Engineer: A phenylalanine on a loop stands out at this site on subunit C of the Na(+)-translocating NADH-quinone reductase from Granulibacter bethesdensis. The binder is a 63-residue minibinder.

The target sequence is: MKNRFFLLASVPAAIIGCAAYAETYFTVAQVQALMFPGQTLTEDFRKMTDAQKQEIENRSNTNVEHHKVKLWRAPDGGALMVDQVTGKHEYITYAVAIDKNGAVRDIEIMDYRETYGGQIKDASWRQQFVGKTLDSPLTLEKDIRNISGGTLSARHITDGVRRLLTTYAVLYNNGRQ

The starting binder is: QRRGAMTPVDIASLQELLEALRQKYQELQRVGPKDGEERREILHEMGKILRAIMVILDKYERQ

Structure prediction before any mutation:
């Protein structure tokens, strides 16, 4: 077919670098409106203690980089969490919507600046997280498919979701479930 | 003023969703027709945004 109209877009990336990258960008306000339409969310940011950080790391088998937790509560009983992980060289900003029962409702990629691995933005890949809980493995190549050429991004998002569900349980559910 | 007037929160939410939709349209323009799977995923995301807009608008449709 006609794949060659990107020849104009193949002007050296160094000259039009930001235009050559495929990226998705959502602000916090945009993911709030998208993931909780018609609802006004309320900030409930917290700092975890060192003991809580260690508990989360142990239970999720991940590293916690920062003590601050960015969470908003929804009137429907759910919550929105925003976090960052690294890909190969750039941060990935993502959001996790959690329902009133602590299960993942959806995830969104808010900022992704790498050329490869962008399939983590695809609805078909993100939909694997819907319904996941703390009882789920949430592990690449177990219950979450890998992405060829995007393994670091896929792994770090998957680990990030597991970390955020654990964080929610430890800080917001008083350790329940 | 007033009857069925849209709340400031809903107006702000619609503005954010419309901007998100515009950004997805720009992303769609940069992807060529050869990559049908990527285009389909972008169109799916635009549909999700449109459904969120409709949830908000439905609050006022029956006024």
């Amino acid at each position: 077919m006609k794949n060659r109209f990107f020849l104009l877009a193949s002007v050296p990336a160094a000259i039009i670098g930001c235009a050559a990258y495929a990226e998705t960008y959502f602000t916090v306000a945009q993911v709030q409106a998208l993931m909780f339409p018609g609802q006004t969310l309320t900030e409930d940011f917290r700092k975890m203690t060192d003991a809580q950080k260690q508990e989360i790391e142990n239970r999720s088998n991940t590293n916690v980089e920062h003590h601050k937790v960015k969470l908003w509560r929804a009137p429907d009983g759910g919550a929105l969490m925003v976090d960052q992980v690294t890909g190969k060289h750039e941060y990935i900003t993502y959001a996790v919507a959690i329902d009133k029962n602590g299960a993942v409702r959806d995830i969104e990629i808010m900022d992704y600046r790498e050329t490869y691995g962008g399939q983590i933005k695809d609805a078909s890949w993100r939909q694997q997280f819907v319904g996941k809980t703390l009882d789920s493995p949430l592990t690449l190549e177990k219950d979450i498919r890998n992405i060829s050429g995007g393994t670091l991004s896929a792994r770090h998002i998957t680990d990030g979701v597991r970390r955020l569900l654990t964080t929610y349980a430890v800080l917001y559910n008083n350790g329940r479930q | 003023q007033r009857r069925g007037a849209m709340t400031p929160v809903d107006i702000a939410s619609l503005q954010e969703l419309l901007e998100a939709l515009r950004q997805k349209y720009q992303e769609l323009q940069r992807v060529g027709p050869k990559d049908g799977e990527e285009r389909r995923e972008i169109l799916h995301e635009m549909g999700k945004i449109l459904r969120a807009i409709m949830v908000i608008l439905d609050k006022y449709e029956r006024q």

Analyst: Every structure and outcome here comes from computation, with no affinity measured. Each round is compared with the incumbent, the best design so far.

Engineer: The first round is Gln29→Val, in the binder's first helix. How does it fare?

Analyst: It is a poorer predicted binder. Neither it nor the starting design settles into a reliable position on the target, so no contacts explain the difference. Gln29 stays.

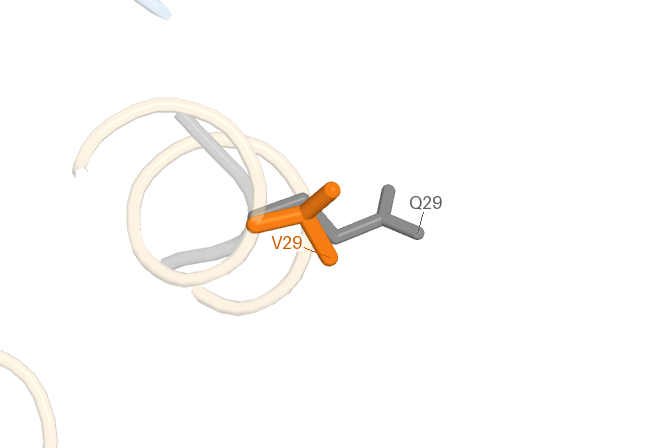
The binder's Gln29→Val swap has no target residue near enough to draw; close-ups show old side chains in gray, new ones in orange and target residues in blue. In every panel, a dashed line is a polar contact in that particular model; the discussion ignores those that don't recur across predictions.

Engineer: What about Ala20→Leu, in the same helix?

Analyst: Predicted binding is greatly improved, and this becomes the incumbent. The binder now has a well-defined placement, with Leu20 against the target's Phe26 and Gln30. Leucine probably reaches far enough to cover the aromatic ring, as alanine's methyl group cannot, providing a hydrophobic anchor.

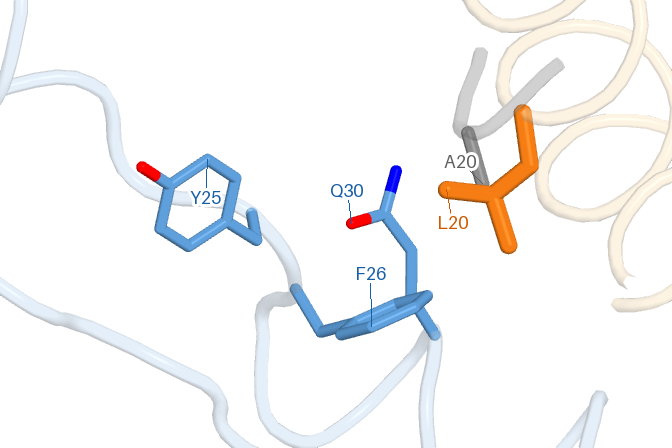
Ala20→Leu is shown with the target's Tyr25, Phe26 and Gln30.

Engineer: And Ser13→Gln, nearer the start of that helix?

Analyst: Predicted binding is essentially unchanged. Serine only grazes the target's Ala33, while glutamine rests against it and hydrogen-bonds to the backbone of Gly38 and Gln39. New hydrogen bonds need not bring a net gain, perhaps because they replace bonds to water. Ser13 remains.

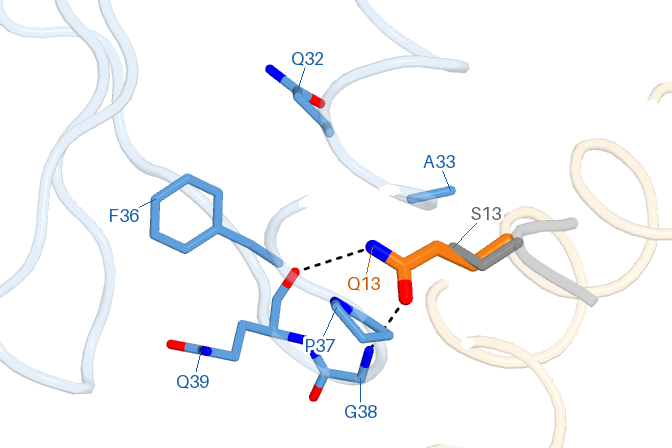
Ser13→Gln appears beside the target's Gln32, Ala33 and Phe36 through Gln39.

Engineer: What does Glu37→Thr/Glu45→Tyr/Lys59→Asn do in the second helix?

Analyst: It leaves predicted binding about level, so the incumbent stands. Glu45 has a salt bridge to the target's Arg126 but sits near the like-charged Glu108. Tyrosine hydrogen-bonds to both and leans on Phe26 and Glu108. Meanwhile, Thr37 gives up a faint touch on Ser124, and Asn59 loses lysine's hydrogen bond to the Gly38 backbone. The binder's Glu41 also loses its bond to Ser124, and its Ile56 leaves Pro37. Gains and losses may cancel.

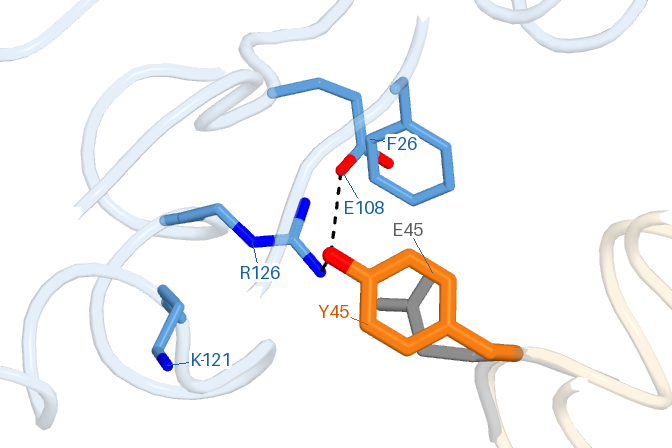
Glu45→Tyr is drawn with the target's Phe26, Glu108, Lys121 and Arg126, the old binder laid onto the new pose.

Engineer: How does Leu17→Ala/Glu45→Lys do, with a swap in each helix?

Analyst: Predicted binding is sharply reduced, and the placement becomes uncertain. In the incumbent, Leu17 covers the target's Ala33 and Leu34, which alanine would do less well. Lys45 would replace the salt bridge to Arg126 with a like-charge pairing. Either could be responsible, and neither is kept.

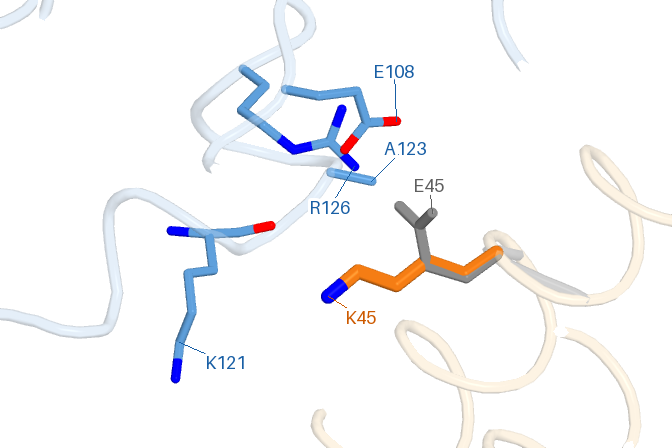
Glu45→Lys, laid onto the earlier pose, is shown with the target's Glu108, Lys121, Ala123 and Arg126.

Engineer: What comes of Glu16→Val/Val55→Thr/Ile56→Met?

Analyst: A far poorer predicted binder, which is dropped. Glu16 normally lies along the target's Ala29 and Gln30, hydrogen-bonding to the latter, while Val55 and Ile56 meet Pro37. The variant has no dependable docking. Polar threonine and flexible methionine may suit the proline ring less well, and valine is less comfortable in a helix, but the effects cannot be separated.

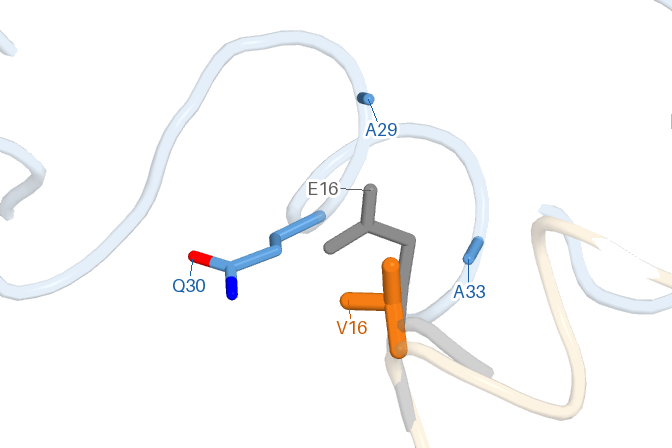
Glu16→Val, laid onto the earlier pose, appears with the target's Ala29, Gln30 and Ala33.

Engineer: And Lys59→Tyr, near the binder's C-terminus?

Analyst: Predicted binding is much reduced, so Lys59 stays. Lysine hydrogen-bonds to the backbone of the target's Gly38, and with tyrosine the whole arrangement is in doubt. Asparagine also loses that bond, yet its round comes out level, so the bulky ring may matter more than the missing bond.

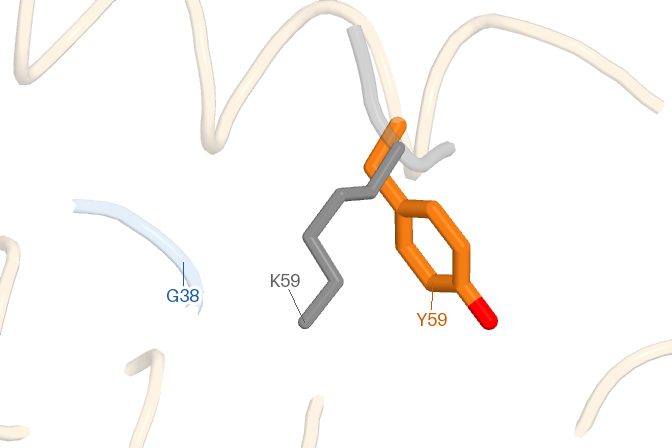
Lys59→Tyr is shown beside the target's Gly38.

Engineer: What happens with Leu17→Arg/Glu41→Asp?

Analyst: This is a much poorer predicted binder and is set aside. No clear binding mode survives. Arginine would bring a charge onto the target's nonpolar Ala33 and Leu34. Glu41 lies against Asp122 and Ala123, despite sharing the former's charge, and hydrogen-bonds to Ala123 and Ser124, which shorter aspartate may not reach. Both rounds replacing Leu17 fare badly, though neither isolates it.

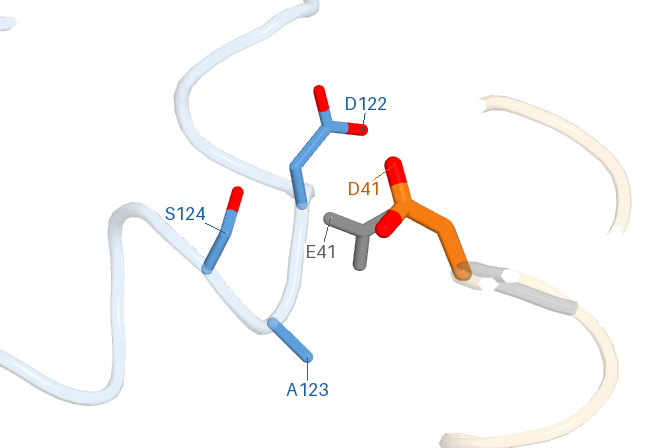
Glu41→Asp, laid onto the earlier pose, is drawn with the target's Asp122, Ala123 and Ser124.

Engineer: How about Gln23→Arg, in the first helix?

Analyst: Predicted binding is improved, making this the new incumbent. Glutamine only brushes the target's Tyr25, whereas arginine hydrogen-bonds to its backbone. The longer side chain plausibly helps by carrying a donor to the loop beside the Leu20 anchor.

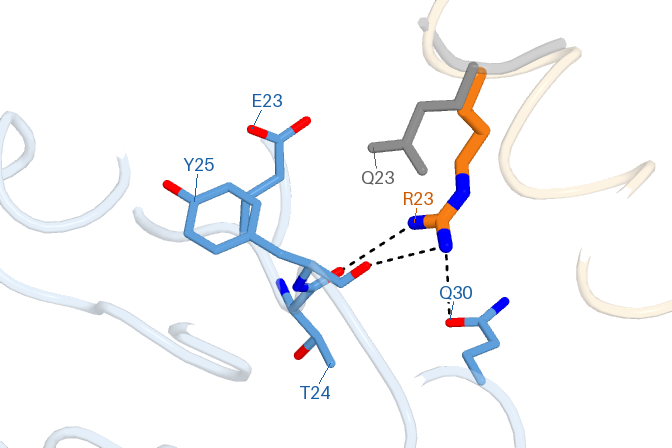
Gln23→Arg is shown with the target's Glu23, Thr24, Tyr25 and Gln30.

Engineer: What is the result of Glu16→Pro/Glu19→Asp?

Analyst: Predicted binding is heavily reduced, and both swaps are discarded. The contacts do not explain it: Pro16 still meets the target's Ala29 and Gln30, and Asp19 skims Gln30 as glutamate does. Proline lacks the backbone NH that a helix needs and aspartate is a weak helix former, so a less stable helix is one possibility.

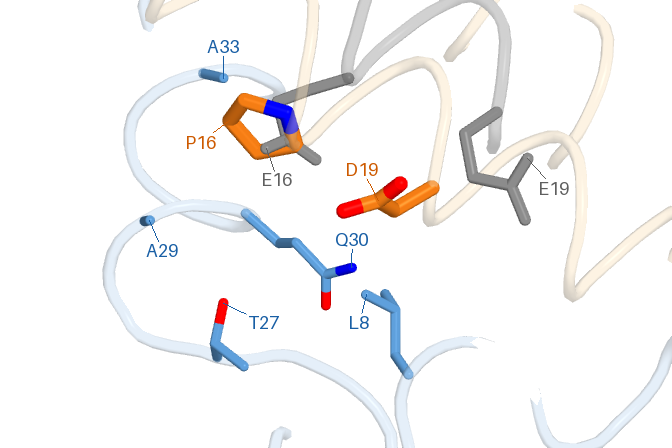
Glu16→Pro/Glu19→Asp appears with the target's Leu8, Thr27, Ala29, Gln30 and Ala33.

Engineer: And Val9→Ile/Ser13→Glu/Ala52→Val?

Analyst: That gives a far poorer predicted binder, and the incumbent holds. Val9 ordinarily touches the target's Thr40, Ser13 lies just at Ala33, and Ala52 nestles against Leu34 and Pro37. With all these side chains enlarged, the binder cannot be placed reliably. Crowding is plausible, though this round alone cannot say where.

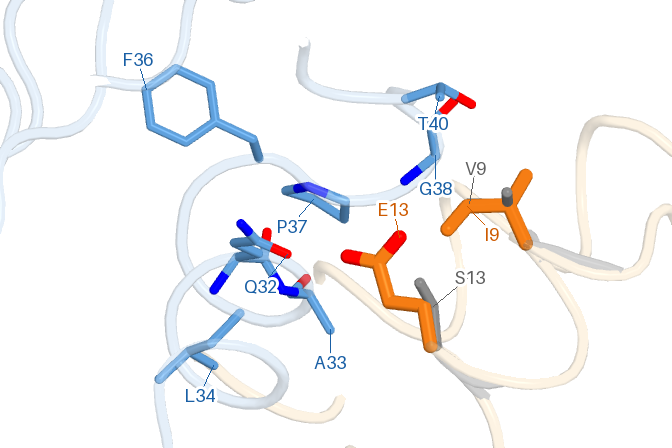
Val9→Ile/Ser13→Glu, laid onto the earlier pose, is shown with target residues including Ala33, Gly38 and Thr40.

Engineer: What does Ala52→Val do by itself?

Analyst: Predicted binding is again severely reduced, so Ala52 stays. Alanine's snug contact with the target's Leu34 and Pro37 gives way to an uncertain placement, suggesting no room for a branched side chain. This swap is enough to account for the previous round, leaving Ile9 and Glu13 unjudged.

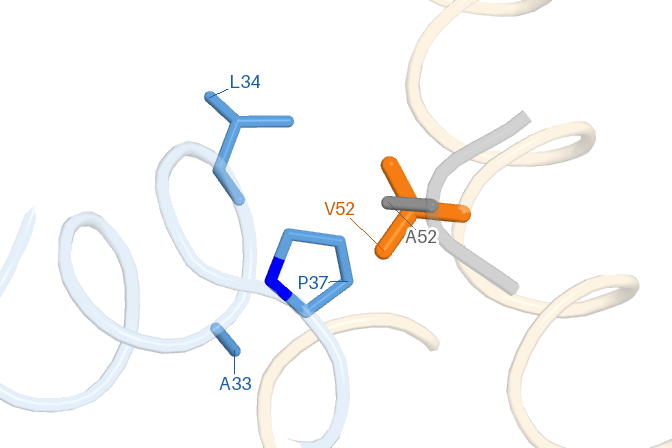
Ala52→Val is drawn with the target's Ala33, Leu34 and Pro37.

Engineer: How does Ser13→Gln/Glu19→Thr compare?

Analyst: It is a better predicted binder, and both swaps enter the incumbent. Gln13 again turns serine's glancing touch on the target's Ala33 into firm contact, with hydrogen bonds to the Gly38 and Gln39 backbone. Thr19, like glutamate, hardly meets Gln30. Since Gln13 alone makes no difference earlier, the gain could involve Thr19, the pairing, or the Arg23 now present.

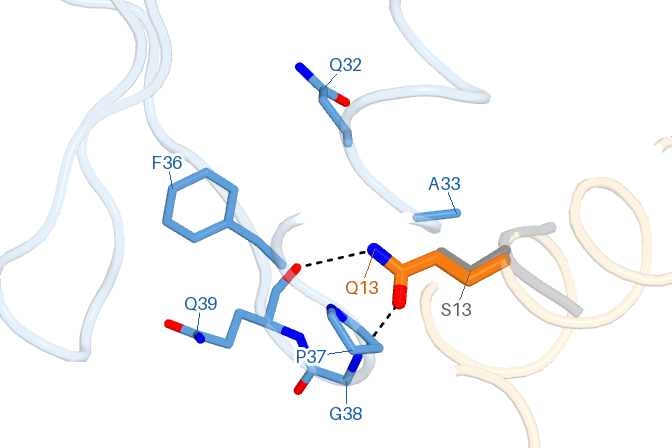
Ser13→Gln is shown with the target's Gln32, Ala33 and Phe36 through Gln39.

Engineer: What about Glu16→Gln/Glu37→Arg?

Analyst: Predicted binding is more or less unchanged, and neither is adopted here. Gln16 stays against the target's Ala29 and Gln30 but lacks glutamate's hydrogen bond to Gln30. Glu37 has no lasting contact, whereas Arg37 forms a salt bridge with Asp122. These might offset each other, or both might matter little.

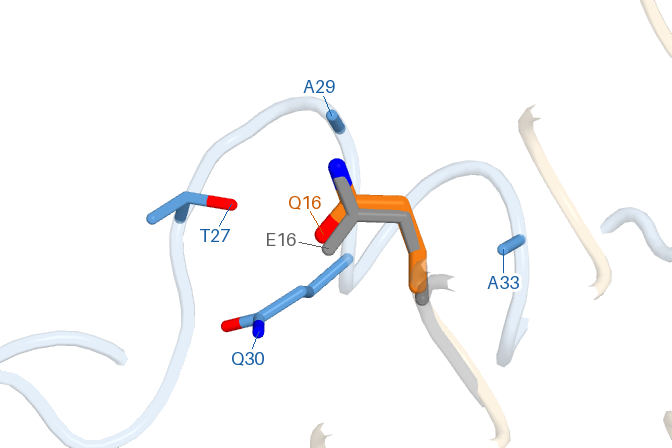
Glu16→Gln appears with the target's Thr27, Ala29, Gln30 and Ala33.

Engineer: And Glu37→Arg/Glu45→Met/Leu50→Met, all in the second helix?

Analyst: Predicted binding is improved, and all three are carried forward. Arg37 again pairs with the target's Asp122. Met45 gives up the Arg126 salt bridge, but escapes the repulsion from Glu108 and settles against Phe26 and Leu34, plausibly extending the hydrophobic interface. Position 50 makes no persistent target contact either way. No swap is isolated, so the credit is shared.

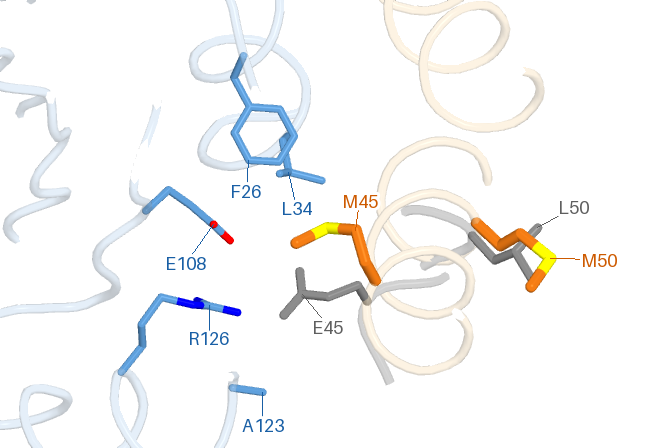
Glu45→Met/Leu50→Met is shown with the target's Phe26, Leu34, Glu108, Ala123 and Arg126.

Engineer: What follows from Gln13→Phe/Glu41→Gln?

Analyst: A much poorer predicted binder, so both are left out. Phe13 lies against the target's Ala33 and Gln39 but loses glutamine's backbone hydrogen bonds. Gln41 keeps its contact with Asp122 and its bond to the Ala123 backbone, while shedding a like-charge pairing. Serine is tolerated at 13 without those bonds, so the ring's bulk is a suspect, though Gln41 cannot be excluded.

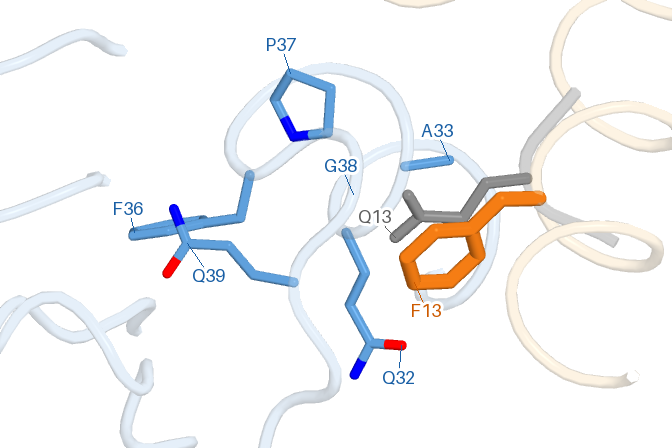
Gln13→Phe is drawn with the target's Gln32, Ala33 and Phe36 through Gln39.

Engineer: And Arg2→His, in the binder's N-terminal loop?

Analyst: Predicted binding is effectively unchanged, and Arg2 stays. Neither side chain engages the target consistently. Elsewhere, the binder's Met45 loses contact with the target's Leu34, at no evident cost.

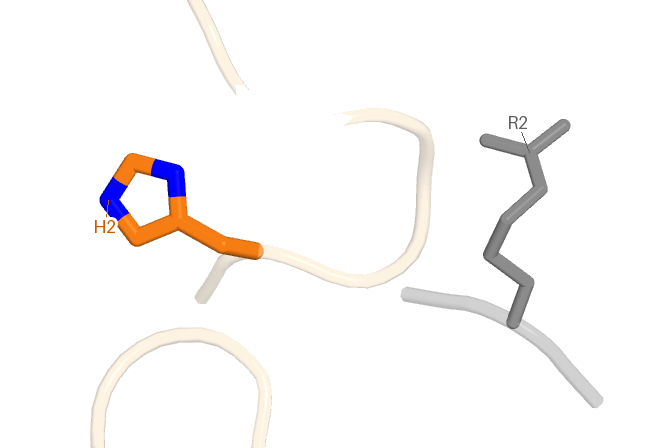
Arg2→His is shown with the old binder laid onto the new pose and no target residue near enough to draw.

Engineer: Which design comes out best overall?

Analyst: The one carrying Ser13→Gln/Glu19→Thr/Ala20→Leu/Gln23→Arg/Glu37→Arg/Glu45→Met/Leu50→Met. It is a far better predicted binder than the start, with a confidently modelled interface.

Its sequence is: QRRGAMTPVDIAQLQELLTLLRRKYQELQRVGPKDGRERREILHMMGKIMRAIMVILDKYERQ

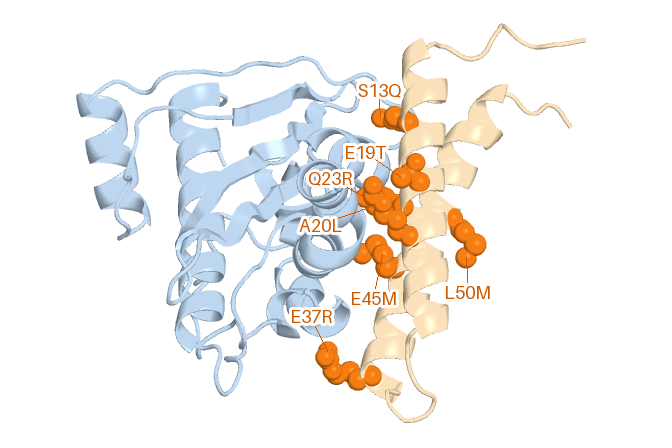
The whole final complex shows the target in pale blue, the binder in pale orange and side chains that differ from the start as orange spheres.

Engineer: So what does this target want from a binder?

Analyst: The predictions favor a hydrophobic center over the target's Phe26, Ala33, Leu34 and Pro37. The binder's Leu20 has the clearest support, with Leu17 and Met45 extending the nonpolar surface. At the target's Pro37, they favor a small Ala52, alongside the hydrophobic Val55 and Ile56.

Around that center, they favor long polar side chains. The binder's Gln13 and Lys59 reach the backbone around the target's Gly38, and Glu41 reaches that of Ala123. Arg23 helps when introduced, although its bond to Tyr25 is not among the final design's steady contacts. Positive charges meet the target's acids, with Arg37 at Asp122 and Lys48 at Asp106 and Glu108, though neither is tested alone.

The clearest things to avoid in the binder are valine at 52, tyrosine at 59 and a return to alanine at 20. With less certainty, since those swaps come in groups, the predictions also disfavor shrinking or charging Leu17, proline at 16 and an aromatic ring at 13.